# Fitting an antibody Fv to a Hallella tetratricopeptide repeat protein

The site on this tetratricopeptide repeat protein from Hallella poses a problem of mixed chemistry. Its helices display aromatic and aliphatic side chains beside carboxylates and amides, so a binder has to cover greasy surface while offering partners to the polar groups it takes out of water.

Target sequence: MTTSTNHGASASNAAHAYEPDLARSYNNLANLYRDTQRFTESEKMYKAALEIRKRLAEANPQAYEPVLADSYCNLAILYYDTQRFNESEDMYNAALAIRERLGIEQPR

Starting Fv: VH: QVQLVQSGAEVKKPGASVKVSCKASGYDFFRNPTHWVRQAPGQGLEWIGEFLGFLGYTNYNEKFKSKATMTVDTSTNTAYMELSSLRSEDTAVYYCASQGFSKKDELNFYWGQGTLVTVSS VL: DIQMTQSPSSLSASVGDRVTITCSASSSSNHLYWYQQKPGKAPKLLIYDVSKLASGVPSRFSGSGSGTDYTFTISSLQPEDIATYYCQQYYNKAYTFGQGTKVEIK

In silico complex, binder last:
Amino acid sequence: MTTSTNHGASASNAAHAYEPDLARSYNNLANLYRDTQRFTESEKMYKAALEIRKRLAEANPQAYEPVLADSYCNLAILYYDTQRFNESEDMYNAALAIRERLGIEQPR
Amino acid sequence: QVQLVQSGAEVKKPGASVKVSCKASGYDFFRNPTHWVRQAPGQGLEWIGEFLGFLGYTNYNEKFKSKATMTVDTSTNTAYMELSSLRSEDTAVYYCASQGFSKKDELNFYWGQGTLVTVSS
Amino acid sequence: DIQMTQSPSSLSASVGDRVTITCSASSSSNHLYWYQQKPGKAPKLLIYDVSKLASGVPSRFSGSGSGTDYTFTISSLQPEDIATYYCQQYYNKAYTFGQGTKVEIK
């Protein structure tokens, strides 16, 4: 009956069952790089997570737009911490747009 | 016309606390960082911390982490800084400042007029 | 501990003189700012990111430097430039002011 054990996430999109966990791992690594002042490496990892989450959200907005907004927020913080204010504002506005659609305007 | 208007001067005894307000008009604190800076009489500037409401982001100077608490009230567009366990060394003018994210607008950097907090027995 | 050392702590110069203030940091960062503060007033940003002029700031003000050593210059001192000047660096999540340089007329 509860046979939704079929890879409910995008299995038909070639090995995509791992992408949510991979994006989370990239995000965690990016956090570590940011906390240790390795900003170039941090940005690369946040962007890798962002690109995965963009694809996931295109396929399933209700499931993945919340984590997509989180990835935009993380990049907004990184760019703010490195005084890249134009890039920070772009990421901030992208996160805000998603959260306003979802009815979640405040970070947690 | 962007303005940051701070609360009036305060006189406090050692051990008390004080809450300084900074109200913006024509500008959105929630979407822009707020900095707090102090200056003791005849002394230089000292950065206290920054706060960015939308991201839930705070960043305190290590010296002030157990002294200062920064908050914002989005409904009144007002930033607050509370100082606890006041000592005579905390006598200073306290400034709020807001800086936009983007430098496209050539640095929207706005200062309050300052709030003198005097701590004396 | 991040430290910013300004030099000199004070100076006197004549109107029209070239004035130079230096700032040495214990950490390398190009996120360096210069502020002007007149007595009883809030600081005013003059220069950001080492050499970029803030909006409305006269071109007689300039900044330069890299690494740990930075210079602020007033090419021709005017009476309205009498103030205290501060450098500030952002590094590792901290904003640190120099101790200030008081500029006076001879």
């Amino acid at each position: 009956m509860t046979t939704s054990t079929n890879h409910g996430a995008s299995a038909s999109n070639a090995a995509h069952a791992y992408e949510p966990d991979l994006a989370r791992s990239y995000n965690n690594l990016a956090n570590l790089y940011r906390d240790t002042q390795r900003f170039t490496e941090s940005e690369k990892m946040y962007k890798a997570a962002l690109e995965i989450r963009k694809r996931l959200a295109e396929a399933n907005p209700q499931a993945y737009e919340p984590v997509l907004a989180d990835s935009y927020c993380n990049l907004a913080i990184l760019y703010y911490d490195t005084q890249r204010f134009n890039e920070s504002e772009d990421m901030y506005n992208a996160a805000l747009a998603i959260r306003e659609r979802l009815g979640i305007e405040q970070p947690r | 016309q962007v303005q940051l208007v701070q609360s009036g001067a305060e006189v406090k005894k050692p051990g008390a606390s004080v809450k300084v307000s900074c109200k913006a008009s024509g500008y959105d604190f929630f979407r822009n960082p707020t900095h707090w800076v102090r200056q003791a009489p005849g002394q230089g500037l000292e950065w206290i911390g920054e706060f960015l409401g939308f991201l839930g982001y705070t960043n305190y100077n290590e010296k002030f982490k157990s002294k200062a608490t920064m908050t914002v009230d989005t409904s009144t567009n007002t930033a607050y800084m509370e100082l606890s366990s006041l000592r005579s060394e905390d006598t200073a003018v306290y400034y709020c400042a807001s800086q936009g994210f983007s430098k496209k607008d050539e640095l929207n950097f706005y200062w309050g007029q300052g709030t003198l907090v005097t701590v004396s027995s | 501990d991040i430290q910013m050392t300004q030099s000199p702590s004070s100076l006197s110069a004549s109107v029209g003189d070239r004035v130079t203030i230096t700032c040495s940091a214990s950490s390398s960062s190009n996120h360096l700012y210069w502020y002007q503060q007149k007595p009883g007033k809030a600081p005013k940003l003059l220069i950001y990111d080492v050499s970029k002029l803030a909006s409305g700031v006269p071109s007689r003000f300039s900044g330069s430097g890299s690494g740990t050593d930075y210079t602020f210059t007033i090419s021709s001192l005017q009476p309205e430039d009498i103030a205290t000047y501060y450098c500030q660096q952002y590094y590792n999540k901290a904003y640190t002011f120099g101790q200030g340089t008081k500029v006076e007329i001879k």

All structures and effects on binding described here are computed by a prediction model, not measured in a laboratory. Residues are numbered sequentially along each chain, without an antibody numbering scheme. Each step mutates the current lead, the best design so far, and is judged against it.

## Heavy-chain CDR-H2 and the nonpolar patch

Step 1 makes heavy-chain F54M, replacing a ring that rests against target Y92, A95, L96 and R99. The predicted verdict is improved binding, and the variant becomes the current lead. M54 retains only Y92, and the pose shifts. Heavy-chain L52 and L55 gain target Y80, L55 leaves target C73, and heavy-chain F101 trades target Y80 and E89 for F85. The flexible methionine may let its neighbours settle better around Y80.

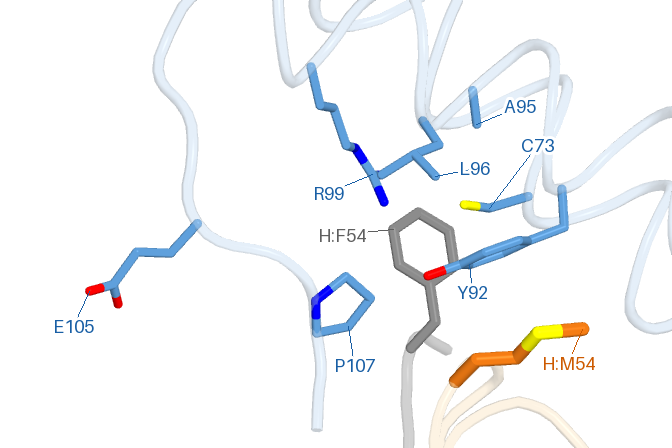
Heavy-chain F54M, with the old side chain in gray, the new one in orange, and target residues including Y92, A95, L96 and R99 in blue. Each close-up shows one of several predicted models, with close polar atoms joined by dashes; the text goes by what most predictions agree on, which may be fewer bonds.

## CDR-H3 and the neighbouring loops

Step 2 pairs heavy-chain Q99S with light-chain Y33N. Q99 lies against target F85, and Y33 hydrogen-bonds to target Q83. Engineered into the current lead, these mutations loosen predicted binding and are dropped. Neither shorter side chain holds a contact. Heavy-chain F101 gains target S88 and E89, but heavy-chain R31 and L55 lose target N93 and Y80, respectively. Lost reach at either mutated position could be responsible.

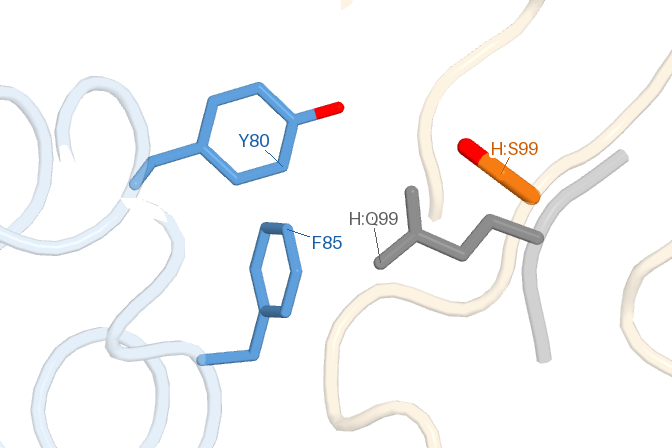
Heavy-chain Q99S beside target Y80 and F85.

Step 3 makes heavy-chain R31G/D105G. R31 hydrogen-bonds to target N93, while D105 only grazes target N86. As a result, computed affinity decreases sharply, and the pair is discarded. The model cannot place the variant with confidence. Glycine removes the arginine's bonding group and may make both loops more mobile, though this step cannot separate the two mutations.

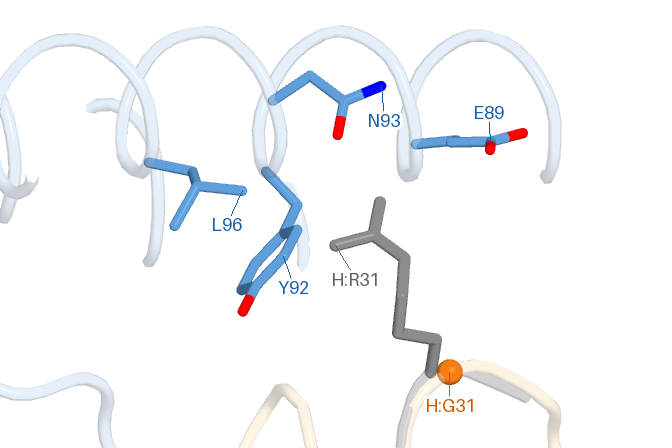
Heavy-chain R31G laid onto the earlier pose, with target E89, Y92, N93 and L96.

Step 4 makes heavy-chain K103R, at a lysine with no stable target contact. Predicted affinity is compromised, so the current lead stands. The arginine also finds no partner. The pose shifts, giving light-chain K93 a salt bridge to target D81 but breaking the hydrogen bond from heavy-chain R31 to target N93, which may be a poor exchange.

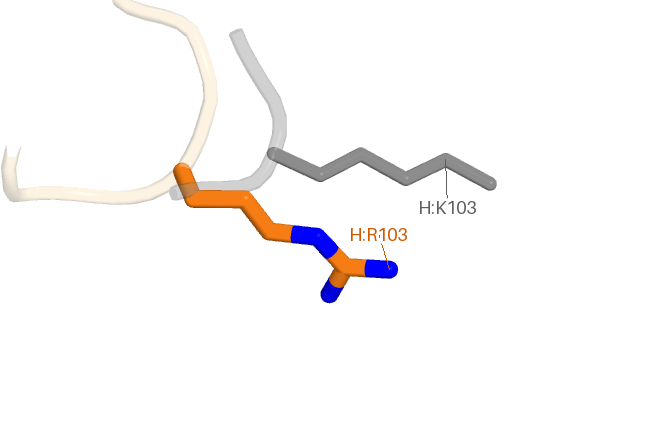
Heavy-chain K103R, with no target residue near enough to draw.

Step 5 makes heavy-chain G53L/F101P/K103R. Of the old residues, only F101 steadily touches the target, at F85. For this binder, the combination is predicted to help binding, and it becomes the current lead. R103 now forms salt bridges with target E89 and D90, L53 brushes target R108, and P101 has no lasting contact. Heavy-chain F30 also gains target Y92. Proline restricts the backbone and may turn the arginine toward the acids. No single mutation can be credited, but the contrast with step 4 suggests that arginine's value here depends on its surroundings.

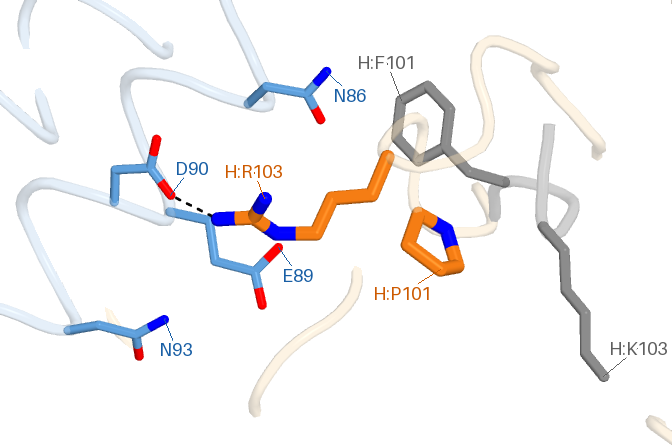
Heavy-chain F101P/K103R with target N86, E89, D90 and N93, the old binder laid onto the new pose.

## Contacts around target D81, Q83 and Y92

Step 6 pairs heavy-chain R31Y with light-chain Y90F. R31 now forms a salt bridge with target E89, lies against Y92 and hydrogen-bonds to N93. Y90 touches target D81 and Q83 and hydrogen-bonds to the D81 backbone. Introducing the pair greatly decreases modelled affinity, and it is dropped. No reliable pose emerges. Tyrosine lacks arginine's charge and phenylalanine lacks tyrosine's hydroxyl, so either polar loss could explain the result.

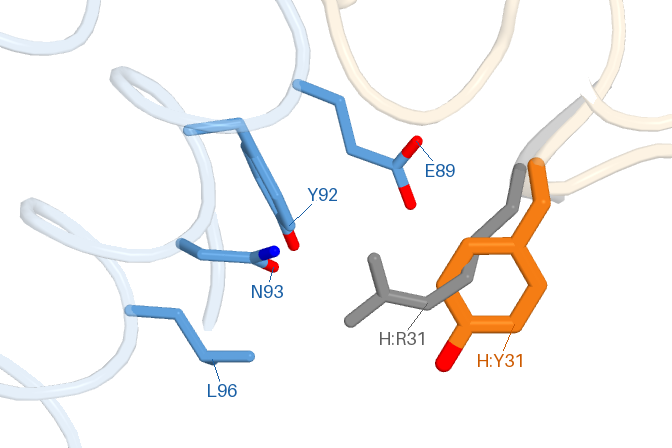
Heavy-chain R31Y laid onto the earlier pose, with target E89, Y92, N93 and L96.

Step 7 combines heavy-chain Y57F with light-chain Y33F. Y57 covers target I77, Y80 and D81 and hydrogen-bonds to D81, while Y33 bonds to target Q83. The computed verdict is greatly reduced binding, and neither mutation is kept. The variant's position on the target is uncertain. Since both rings remain, at least one of the hydroxyls appears important.

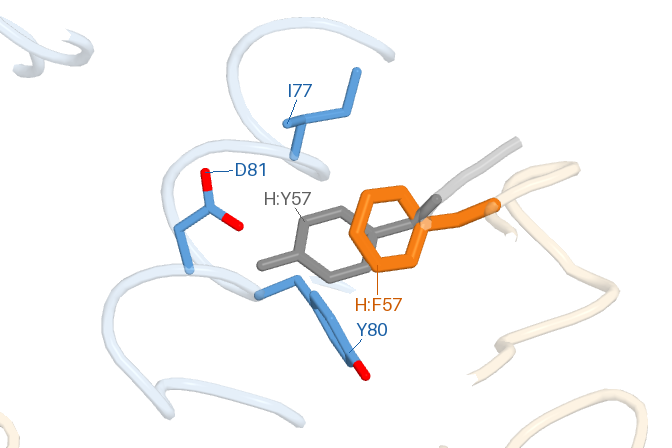
Heavy-chain Y57F with target I77, Y80 and D81.

Step 8 combines the heavy-chain reversion M54F with light-chain Y90N. M54 at this point touches target E89 and Y92, and Y90 engages target D81 and Q83. Built into the current lead, the mutations loosen predicted binding severely and are rejected. The Fv adopts a different pose, with F54 against target A76, I77, Y80 and Y92 and N90 out of steady contact. The ring may displace the Fv, the lost tyrosine may release it, or both.

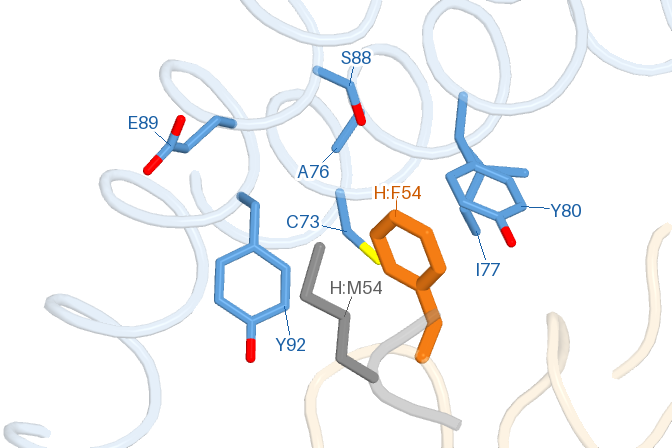
Heavy-chain M54F with target residues including A76, I77, Y80 and Y92.

## CDR-H3 and the rim of the interface

Step 9 makes heavy-chain K104S/D105G, at residues that have no steady hold on the target. As a result, predicted affinity increases, and both mutations join the current lead. The new residues make no stable contacts either, so contacts do not explain the gain, though a change in loop conformation might. Tolerance of D105G here hints that R31G is the costlier mutation in step 3, although the backgrounds differ.

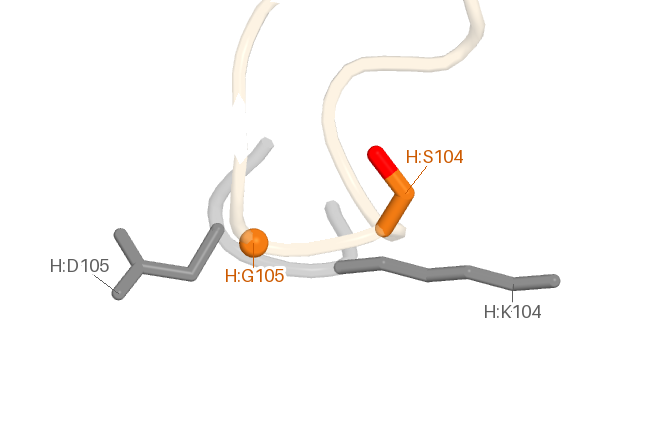
Heavy-chain K104S/D105G, with no target residue near enough to draw.

Step 10 makes heavy-chain Q99L, replacing the glutamine that rests on target F85. Modelled affinity is badly compromised, and glutamine stays. Leucine makes no lasting contact, heavy-chain F30 loses target R108, and heavy-chain R31 loses target Y92 and N93. These losses in another loop suggest that glutamine's length and polar tip help organize the binding surface.

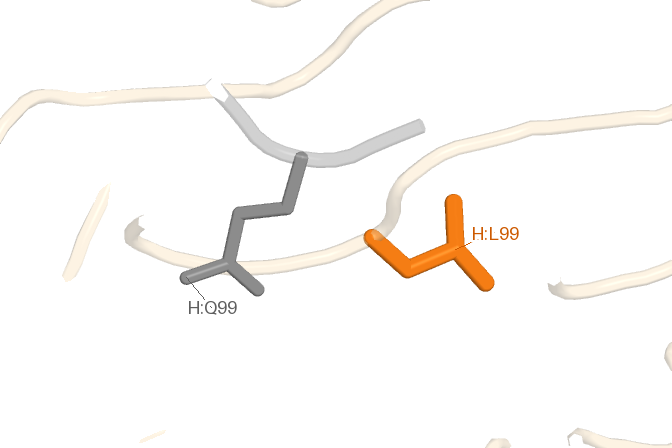
Heavy-chain Q99L, the old binder laid onto the new pose, with no target residue near enough to draw.

Step 11 makes heavy-chain D28T, at a CDR-H1 aspartate without a stable target partner. For this binder, the mutation is predicted to hinder binding greatly, and it is dropped. There is no dependable pose from which to read a cause. The aspartate might support its loop's shape or be loosely attracted to nearby target R108.

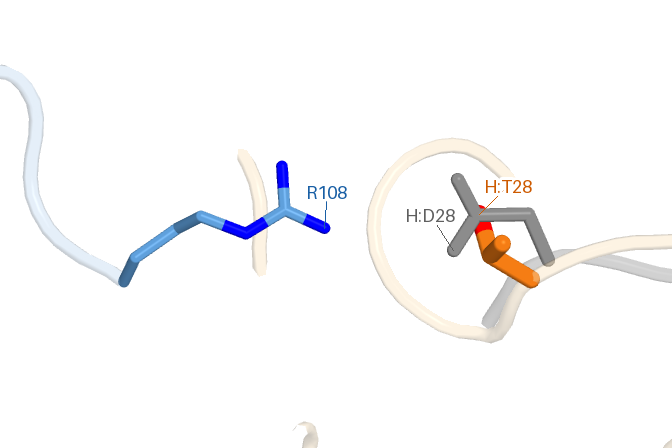
Heavy-chain D28T laid onto the earlier pose, with target R108.

Step 12 pairs heavy-chain Q99L with light-chain A94L. Q99 touches target F85, while A94 has no regular contact. Introducing the pair sharply decreases expected affinity, leaving the current lead in place. Neither leucine engages the target, heavy-chain R31 loses target Y92, and heavy-chain S102 loses its hydrogen bond to target N86. Given step 10, Q99L could account for the drop by itself.

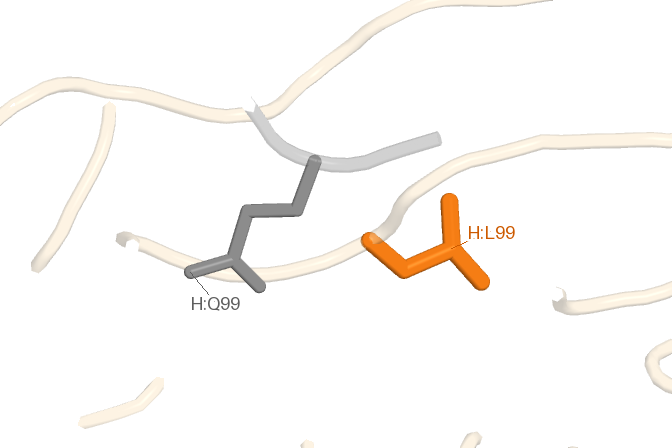
Heavy-chain Q99L in step 12, the old binder laid onto the new pose, with no target residue in drawing range.

Step 13 makes heavy-chain D28N/S102G. D28 has no steady partner, and S102 hydrogen-bonds to target N86. The predicted verdict is much reduced binding, and the pair is set aside. Neither new residue holds a contact, and heavy-chain R103 also comes away from N86. The missing hydroxyl, the missing negative charge or both could be the cause.

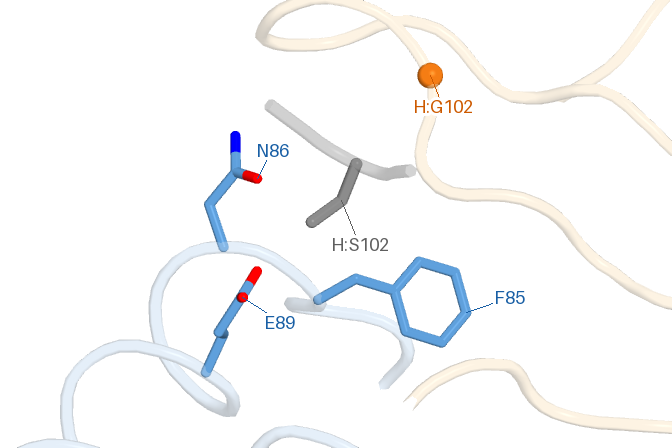
Heavy-chain S102G with target F85, N86 and E89.

Step 14 makes heavy-chain S102V, again replacing the serine bonded to target N86. In the current lead, this mutation loosens computed binding and is not kept. Valine leans on target F85 but cannot make the hydrogen bond, and heavy-chain F30 loses target R108. Nonpolar contact apparently does not repay the lost polar one.

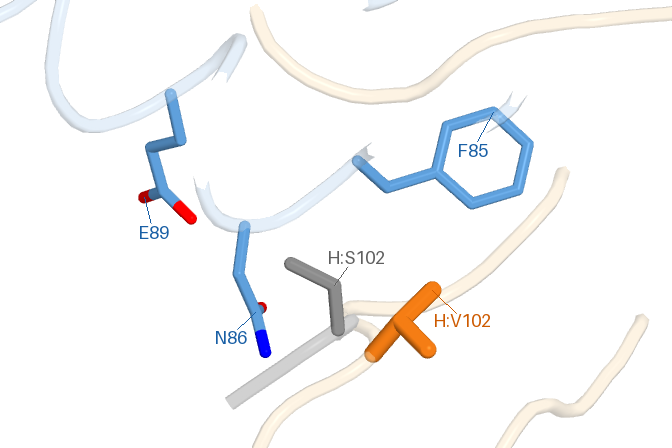
Heavy-chain S102V with target F85, N86 and E89.

## The light-chain periphery

Step 15 combines heavy-chain D28T with light-chain N30D/V50I, at positions that all lack steady target contacts. As a result, predicted affinity decreases steeply, and all three are dropped. The model finds no convincing placement, as with D28T alone, so little can be concluded about the light-chain mutations except that they offer no rescue.

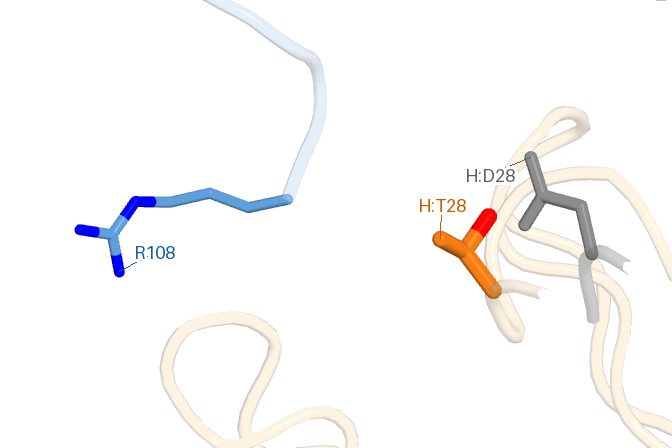
Heavy-chain D28T in step 15, with target R108.

Step 16 pairs heavy-chain Q99L with light-chain Y91L. Q99 rests on target F85, and Y91 has no consistent contact. Computed affinity is heavily compromised, and the current lead stands. Neither leucine holds the target, and the pose shifts. Heavy-chain F30, R31 and S102 lose target R108, Y92 and N86, respectively. This resembles the other Q99L variants and leaves the effect of Y91L unresolved.

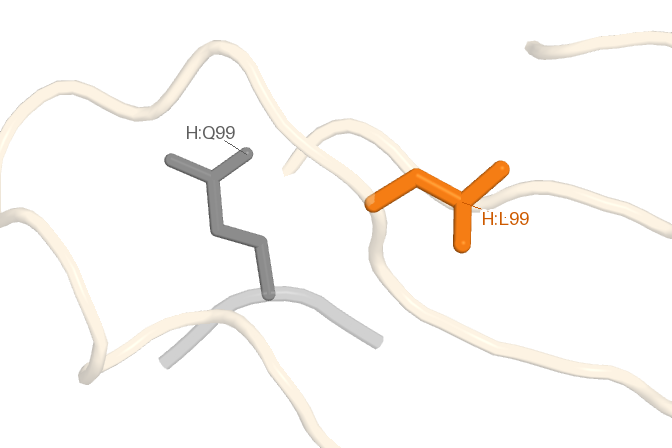
Heavy-chain Q99L in step 16, the old binder laid onto the new pose, with no target residue in drawing range.

Step 17 makes light-chain A94L alone, at an alanine with no steady target contact. The mutation is predicted to be roughly binding-neutral and is not carried forward. Leucine also stays out of contact, which supports Q99L as the source of the loss in step 12.

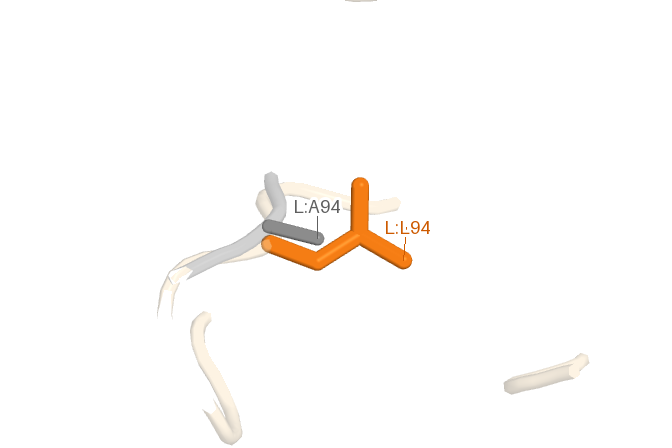
Light-chain A94L, with no target residue near enough to draw.

## The whole interface

The best design comes from step 9 and carries heavy-chain G53L/F54M/F101P/K103R/K104S/D105G with an unchanged light chain. Its predicted binding is far better than that of the starting Fv, and its interface is modelled with moderate confidence.

Final Fv: VH: QVQLVQSGAEVKKPGASVKVSCKASGYDFFRNPTHWVRQAPGQGLEWIGEFLLMLGYTNYNEKFKSKATMTVDTSTNTAYMELSSLRSEDTAVYYCASQGPSRSGELNFYWGQGTLVTVSS VL: DIQMTQSPSSLSASVGDRVTITCSASSSSNHLYWYQQKPGKAPKLLIYDVSKLASGVPSRFSGSGSGTDYTFTISSLQPEDIATYYCQQYYNKAYTFGQGTKVEIK

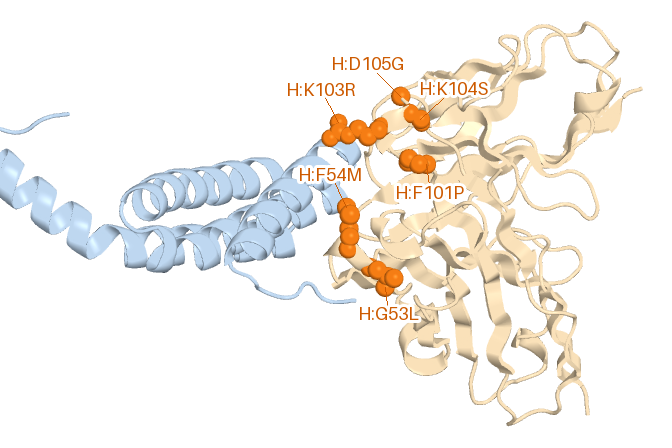
The final complex, with the target in pale blue, the binder in pale orange and side chains that differ from the start as orange spheres.

The predictions favor a nonpolar cover over target A76, I77, Y80 and Y92, supplied by heavy-chain F30, P33, L52, M54, L55 and Y57, with flexible methionine preferred to phenylalanine at position 54. Heavy-chain E50 adds a hydrogen bond to Y80. Around target D81 and Q83, they favor keeping the hydrogen-bonding tyrosines, heavy-chain Y57 and light-chain Y33 and Y90, although these are only tested in paired mutations. Light-chain H31 and Y95 extend that polar network but are untested.

Along target F85 to N93, the predictions favor long cationic side chains at heavy-chain 31 and 103, facing target E89 and D90, together with glutamine at heavy-chain 99 and a small hydroxyl side chain at 102. R103 is favored in company with heavy-chain L53 and P101, and small, uncharged residues are favored as a pair at heavy-chain 104 and 105. The predictions argue against trading polar contacts for hydrophobic bulk, against leucine at heavy-chain 99, and against replacing heavy-chain D28 merely because it has no steady contact with the target.